Q: What surface does this binder cover? The target is a GNAT family N-acetyltransferase from Streptomyces: MLFDDQGCGIGLKVMRYEFAAARGDAYDDNWLVVRGEVVTPEGRRTFTEPCLLTDEARRLSAWLREAAADGGAPAVLDFIEPTLTFRRVPEGVRVGLAHAGPGLPDAVDVRVGPAGLLRAADAWDAELAPFPAR

The starting design is a 68-residue minibinder: MSDEYVIRLLWKLVKRRSLEPFSEEEIEAMREFVEKYGANFEDISNPEKNPESEARRIVRQVYIIFKQ

Predicted complex (target, then binder):
């Protein structure tokens, strides 16, 4: 979803809820298994981690739109699990990956403008559509 | 040592499943923090007691309580 004009960056997909059957726990019921594809000039790496709650995933969508609008998105977006972080940088977004697994870079900088950020938010909303808060 | 830094150490511990890479000061800080929020440090730190998935759940719960 976040790729520069050279095709480098990160794609995120939601695979499933971590625990298939809801048990009435607001946290356990809402953990999402996220698959990341990280593309750099050095190659492609992937991770799969149960690293975002449903409400955190929606905060990422909102954060991307606010960043696109120059509207006061926080400088850093982080989550309960440290697998992913998102930081505004002058030319786009820095995605922190230091805790995402072995073989991944500590971060990837994605040069992306407002239109690219809005497209990323739309793509992420589409990934999230099957996974409502429950 | 800040609470945010200690939480980062706990996440590293969950992934490594070993105390070996941590200093004595870091271990003590992690133990104190976890026990302050009602969890047993051995349940996170000892792979003989719990698999990574359960240690991960425990750290999530500690973090949630801390952030309240």
């Amino acid at each position: 979803m976040l790729f520069d004009d050279q095709g480098c960056g990160i794609g995120l997909k939601v695979m499933r809820y971590e625990f298939a059957a809801a048990r009435g726990d607001a946290y356990d019921d809402n953990w999402l298994v996220v698959r990341g594809e990280v593309v750099t000039p050095e190659g492609r790496r992937t991770f799969t981690e149960p690293c975002l709650l449903t409400d955190e995933a929606r905060r990422l969508s909102a954060w991307l739109r606010e960043a696109a609008a120059d509207g006061g998105a926080p400088a850093v977006l982080d989550f309960i699990e440290p697998t992913l972080t998102f930081r505004r940088v002058p030319e786009g977004v820095r995605v922190g990956l230091a805790h995402a697994g072995p073989g991944l870079p500590d971060a990837v900088d994605v040069r992306v403008g407002p239109a690219g950020l809005l497209r990323a938010a739309d793509a992420w909303d589409a990934e999230l559509a099957p996974f409502p808060a429950r | 040592m800040s609470d945010e830094y200690v939480i980062r150490l706990l996440w590293k511990l969950v992934k490594r499943r070993s105390l070996e890479p941590f200093s004595e000061e870091e271990i003590e800080a992690m133990r104190e923090f976890v026990e302050k929020y009602g969890a047993n440090f051995e349940d996170i730190s000892n792979p003989e007691k719990n698999p990574e998935s359960e240690a991960r759940r425990i750290v999530r719960q500690v973090y949630i309580i801390f952030k309240q």

A: It covers a patch of mixed chemistry, where the target's acidic Glu18, Glu49 and Glu81 lie among Tyr27, Trp31, Pro50, Ile80 and Pro82. The binder meets it with helices 1 and 4. All structures and outcomes here are computed, not measured. Each variant is compared with the template, the best design so far.

Q: Binder Arg57, in helix 4, only grazes target Phe19 and Asp28. What does R57Q do?

A: The variant ranks far worse and has no reliable pose. Arginine's charge may matter near Asp28 even without close contact.

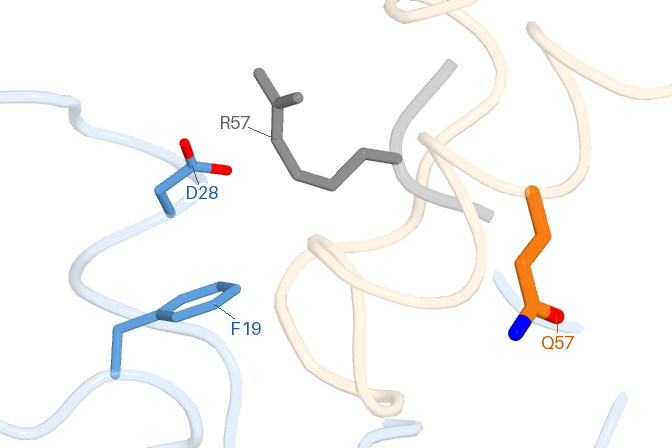
R57Q overlaid on the template's pose, with the old side chain gray, the new one orange and target Phe19 and Asp28 blue. Only one of the repeated predictions is pictured each time, with dashes for its possible hydrogen bonds; the text goes by what most predictions agree on, which may be fewer bonds.

Q: In helix 1, Trp11 rests on target Ile80, Glu81 and Pro82. How does W11M fare?

A: It ranks worse, and its placement is uncertain. Flexible methionine probably cannot replace a broad ring against this loop.

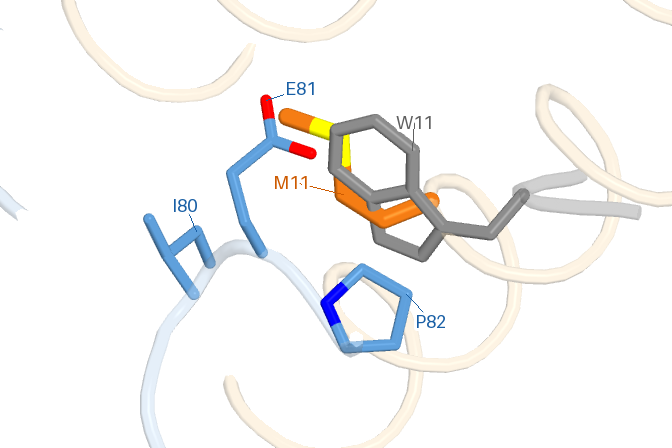
W11M beside target Ile80, Glu81 and Pro82.

Q: What about I64W, where helix 4 meets target Tyr27 and Ile80?

A: That ranks worse, with no dependable pose. Tryptophan may be too bulky for the space isoleucine fills.

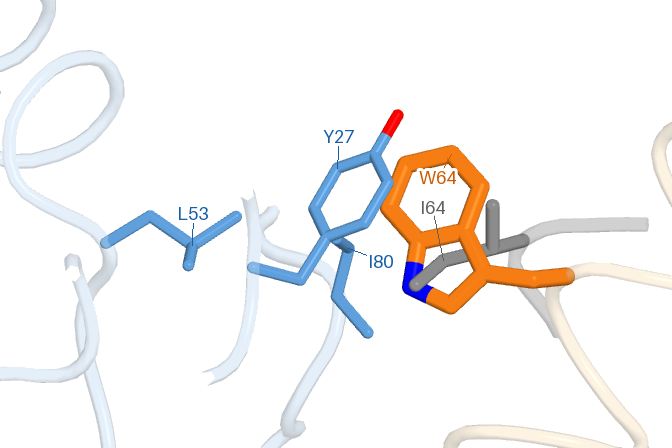
I64W with target Tyr27, Leu53 and Ile80.

Q: Arg8, in helix 1, has no consistent target contact. What happens with R8D?

A: It ranks better and becomes the template. Asp8 touches and hydrogen-bonds to target His99, and binder Lys15 gains a hydrogen bond to that residue's backbone, though binder Trp11 loses target Ile80. The new hold on the His99 loop likely explains the gain.

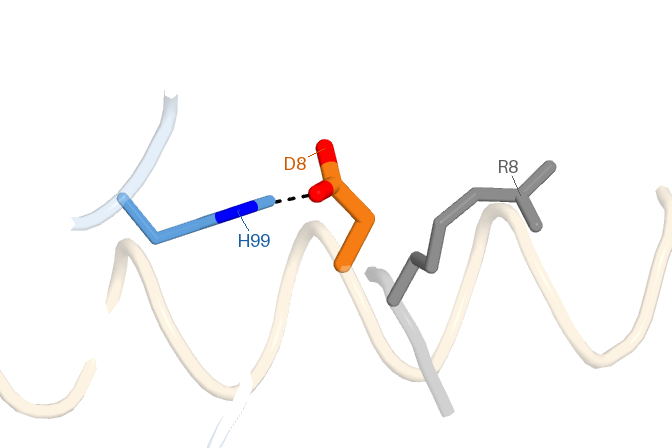
R8D beside target His99.

Q: Ile65, in helix 4, also lacks a lasting contact. And I65K?

A: This variant ranks better and is carried forward. Lys65 has no steady partner either, but binder Trp11 and Lys15 now lean on target His99, while Asp8 keeps only its hydrogen bond. Added positive charge may suit the acidic surface, though no direct contact explains the result.

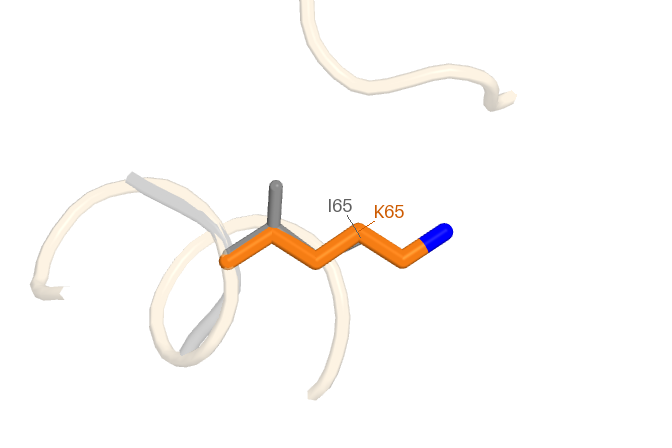
I65K, with no target residue near enough to draw.

Q: In this template, binder Arg57 lies against target Asp28 and forms a salt bridge with it. How does R57H compare?

A: It ranks far worse. His57 only brushes Asp28, and binder Arg60 loses contact with target Ile80. Histidine, shorter and mostly neutral, presumably cannot sustain the charge pair.

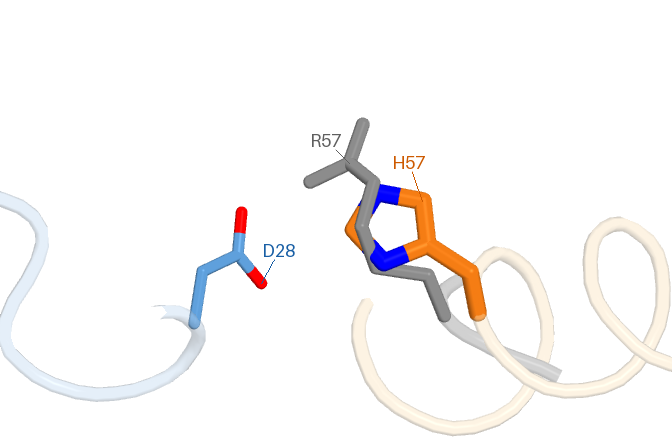
R57H beside target Asp28.

Q: Arg60, in helix 4, forms salt bridges with target Glu18 and Glu81, touches Trp31, Ile80 and Glu81, and hydrogen-bonds to the Pro50 backbone. What does R60Y do?

A: The design ranks far worse and cannot be placed with confidence. Tyrosine offers a ring for packing, but the paired glutamates probably need a positive charge.

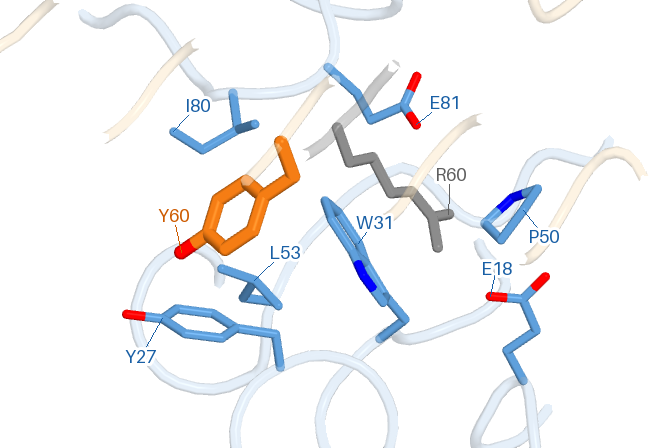
R60Y among target Glu18, Tyr27, Trp31, Pro50, Ile80 and Glu81.

Q: And R57Y, replacing the binder's partner for target Asp28?

A: It too ranks far worse, without a trustworthy pose. A large neutral side chain apparently cannot stand in for the salt bridge.

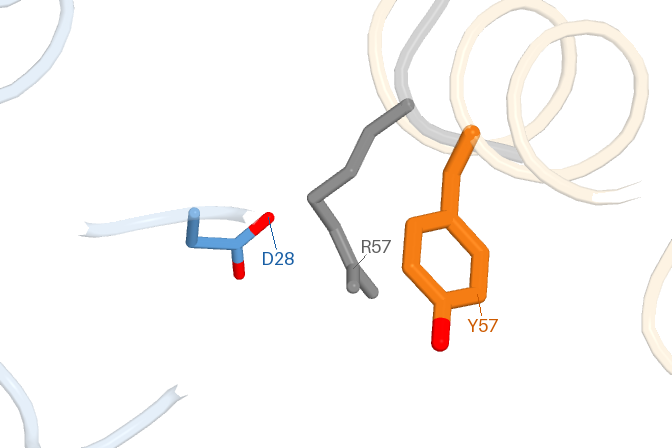
R57Y overlaid on the template's pose, near target Asp28.

Q: What if R60L puts leucine where the binder bridges target Glu18 and Glu81?

A: That variant ranks far worse, and no clear pose emerges. Leucine can mimic arginine's hydrocarbon stem, but would likely leave both acids without their partner.

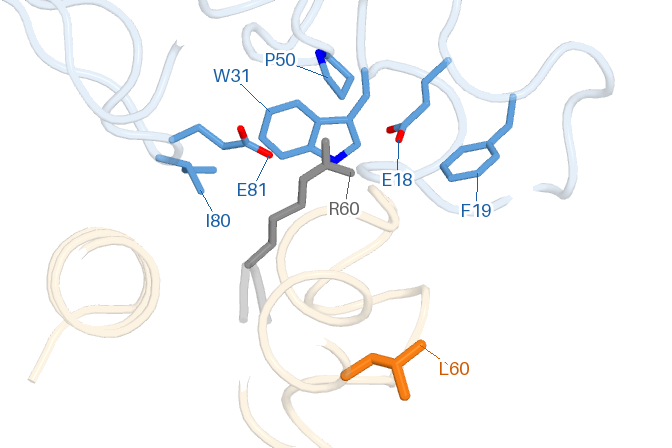
R60L overlaid on the template's pose, near target Glu18, Trp31 and Glu81.

Q: Binder Asp8 hydrogen-bonds to target His99. How does D8S rank?

A: Worse than the template. Ser8 scarcely reaches His99, and binder Trp11, Lys12 and Lys15 all stop packing against it. The carboxylate may help seat helix 1 on that loop.

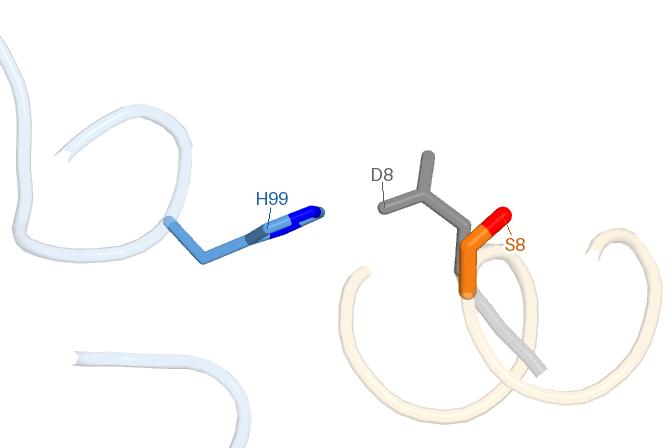
D8S beside target His99.

Q: Gln61, in helix 4, makes no regular contact with the target. What comes of Q61E?

A: It ranks far worse. Glu61 finds no partner, binder Trp11 and Lys15 lose their packing with target His99, and binder Arg57 loses its packing with target Asp28. Repulsion from the acidic surface is a plausible cause, since charges interact without touching.

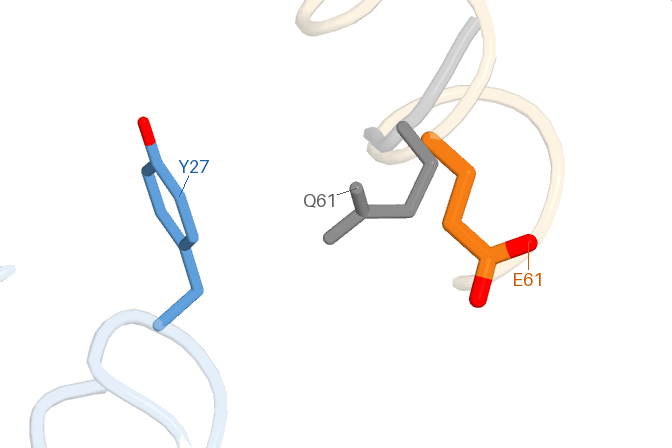
Q61E near target Tyr27.

Q: How about R60P, at the binder arginine that pairs with target Glu18 and Glu81?

A: Proline there ranks far worse, leaving the pose unresolved. It removes the charge and, lacking a backbone NH, may also distort helix 4.

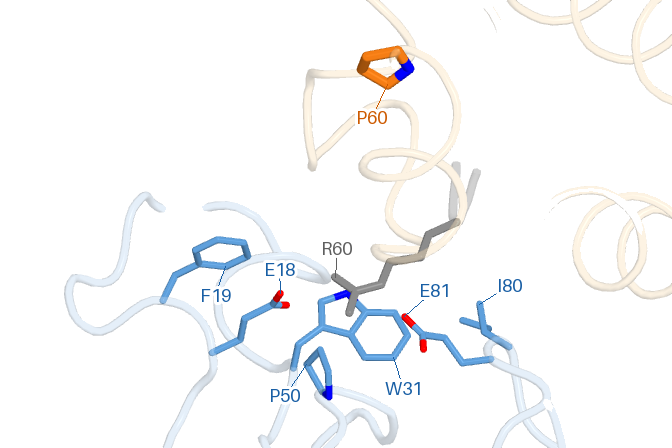
R60P overlaid on the template's pose, near target Glu18, Pro50 and Glu81.

Q: Lys15, in helix 1, forms a salt bridge with target Glu49 and lies against His99. What does K15R change?

A: The variant ranks worse. Arg15 keeps the bridge and hydrogen-bonds to the His99 backbone, but neither it nor binder Trp11 packs against His99, and binder Arg60 loses packing with target Glu81. The larger charged group may disturb the local fit.

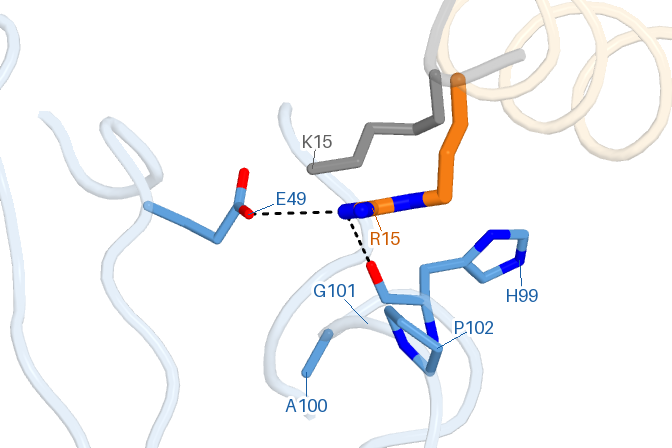
K15R with target Glu49, His99, Ala100, Gly101 and Pro102.

Q: And K15E, at that same contact with target Glu49 and His99?

A: This one ranks far worse. Glu15 touches and hydrogen-bonds to His99, but the salt bridge is gone. Binder Trp11 and Arg57 also lose packing with target His99 and Asp28, respectively. Glu49 probably repels the new acid.

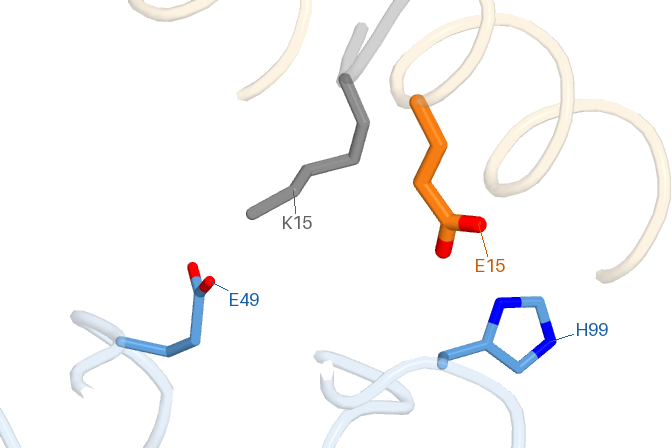
K15E beside target Glu49 and His99.

Q: Binder Trp11 now sits against target Glu81, Pro82 and His99. How does W11F do?

A: Phenylalanine ranks worse. It contacts target Ile80, Glu81 and Pro82 but misses His99. Binder Arg60 and Ile64 lose Ile80, and Arg60 also loses packing with Glu81. Together with methionine, this suggests that the site favors tryptophan's larger ring system.

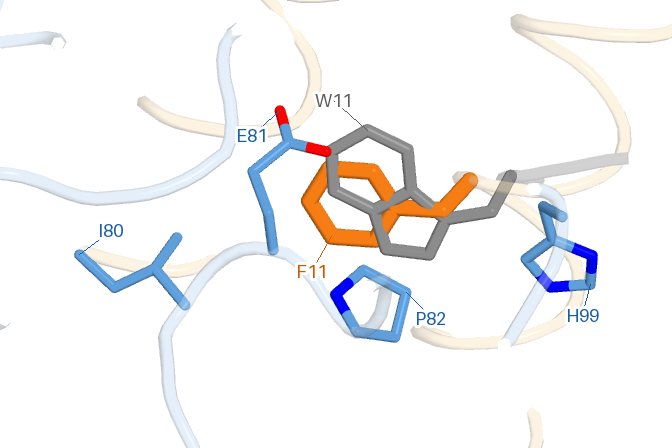
W11F with target Ile80, Glu81, Pro82 and His99.

Q: What about R60F, given that the binder's arginine touches target Trp31 as well as the glutamates?

A: It ranks far worse, with no convincing placement. Any aromatic packing seems unable to repay the loss of arginine's salt bridges and backbone hydrogen bond.

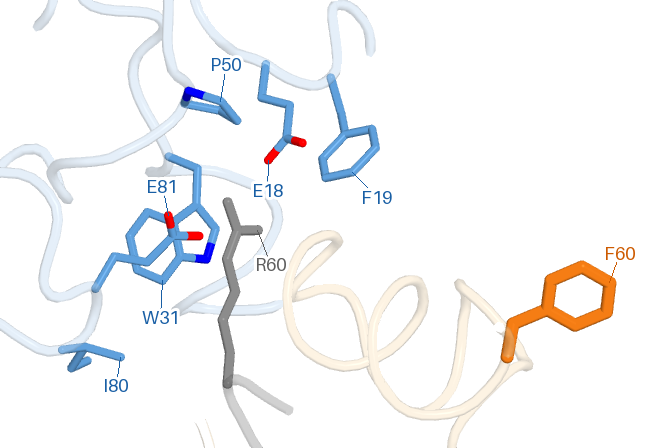
R60F overlaid on the template's pose, near target Glu18, Trp31 and Glu81.

Q: Arg56, in helix 4, forms salt bridges with target Glu49 and Glu81 and rests against Pro50 and Glu81. What follows from R56A?

A: The result ranks far worse, and its pose is uncertain. Alanine has neither the reach nor the charge to link those acids, which likely accounts for the drop.

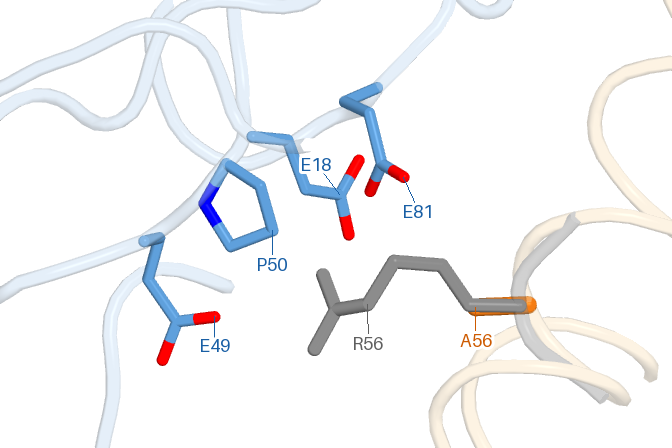
R56A with target Glu18, Glu49, Pro50 and Glu81.

Q: Tyr63, in helix 4, touches target Ile80. Where does Y63V land?

A: It ranks better and becomes the template. Val63 still touches Ile80. A compact nonpolar side chain may fit more easily, but the contacts alone do not explain the gain.

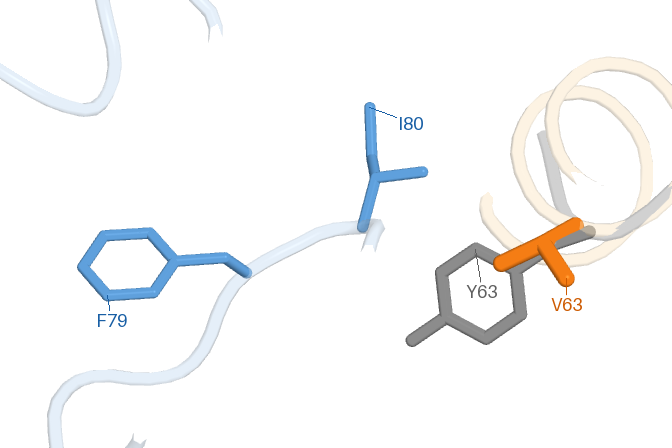
Y63V beside target Phe79 and Ile80.

Q: Which design ranks best overall?

A: The one carrying R8D/Y63V/I65K, which ranks far better than the start and has a confidently predicted interface. Its sequence is: MSDEYVIDLLWKLVKRRSLEPFSEEEIEAMREFVEKYGANFEDISNPEKNPESEARRIVRQVVIKFKQ

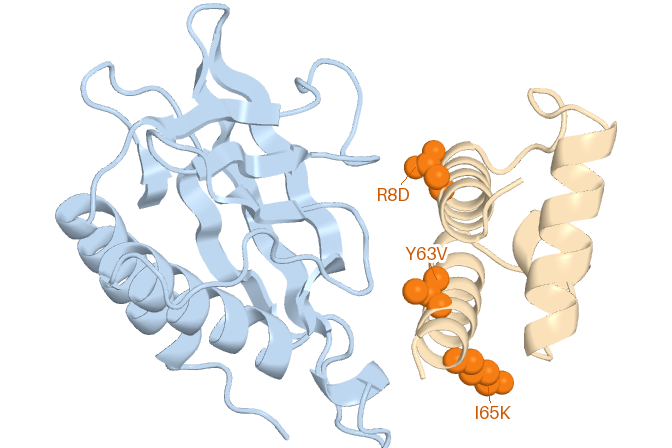
The final complex, with the target pale blue, the binder pale orange and the R8D/Y63V/I65K side chains as orange spheres.

Q: What does this target want from a binder?

A: The predictions favor arginines on helix 4 facing the target's acids: Arg56 for Glu49 and Glu81, Arg57 for Asp28, and Arg60 for Glu18 and Glu81. Further along, they favor modest nonpolar side chains, with Val63 on target Ile80 and Ile64 on target Tyr27 and Ile80. Lysine is preferred to isoleucine at binder position 65, despite making no steady contact.

On helix 1, they favor Asp8 hydrogen-bonding to target His99, Trp11 spanning target Glu81, Pro82 and His99, and Lys15 pairing with target Glu49.

They argue most strongly against replacing the three interface arginines or putting an acid at binder position 15 or 61. They also disfavor tryptophan at 64, smaller side chains at 11, serine at 8 and even the conservative substitution K15R.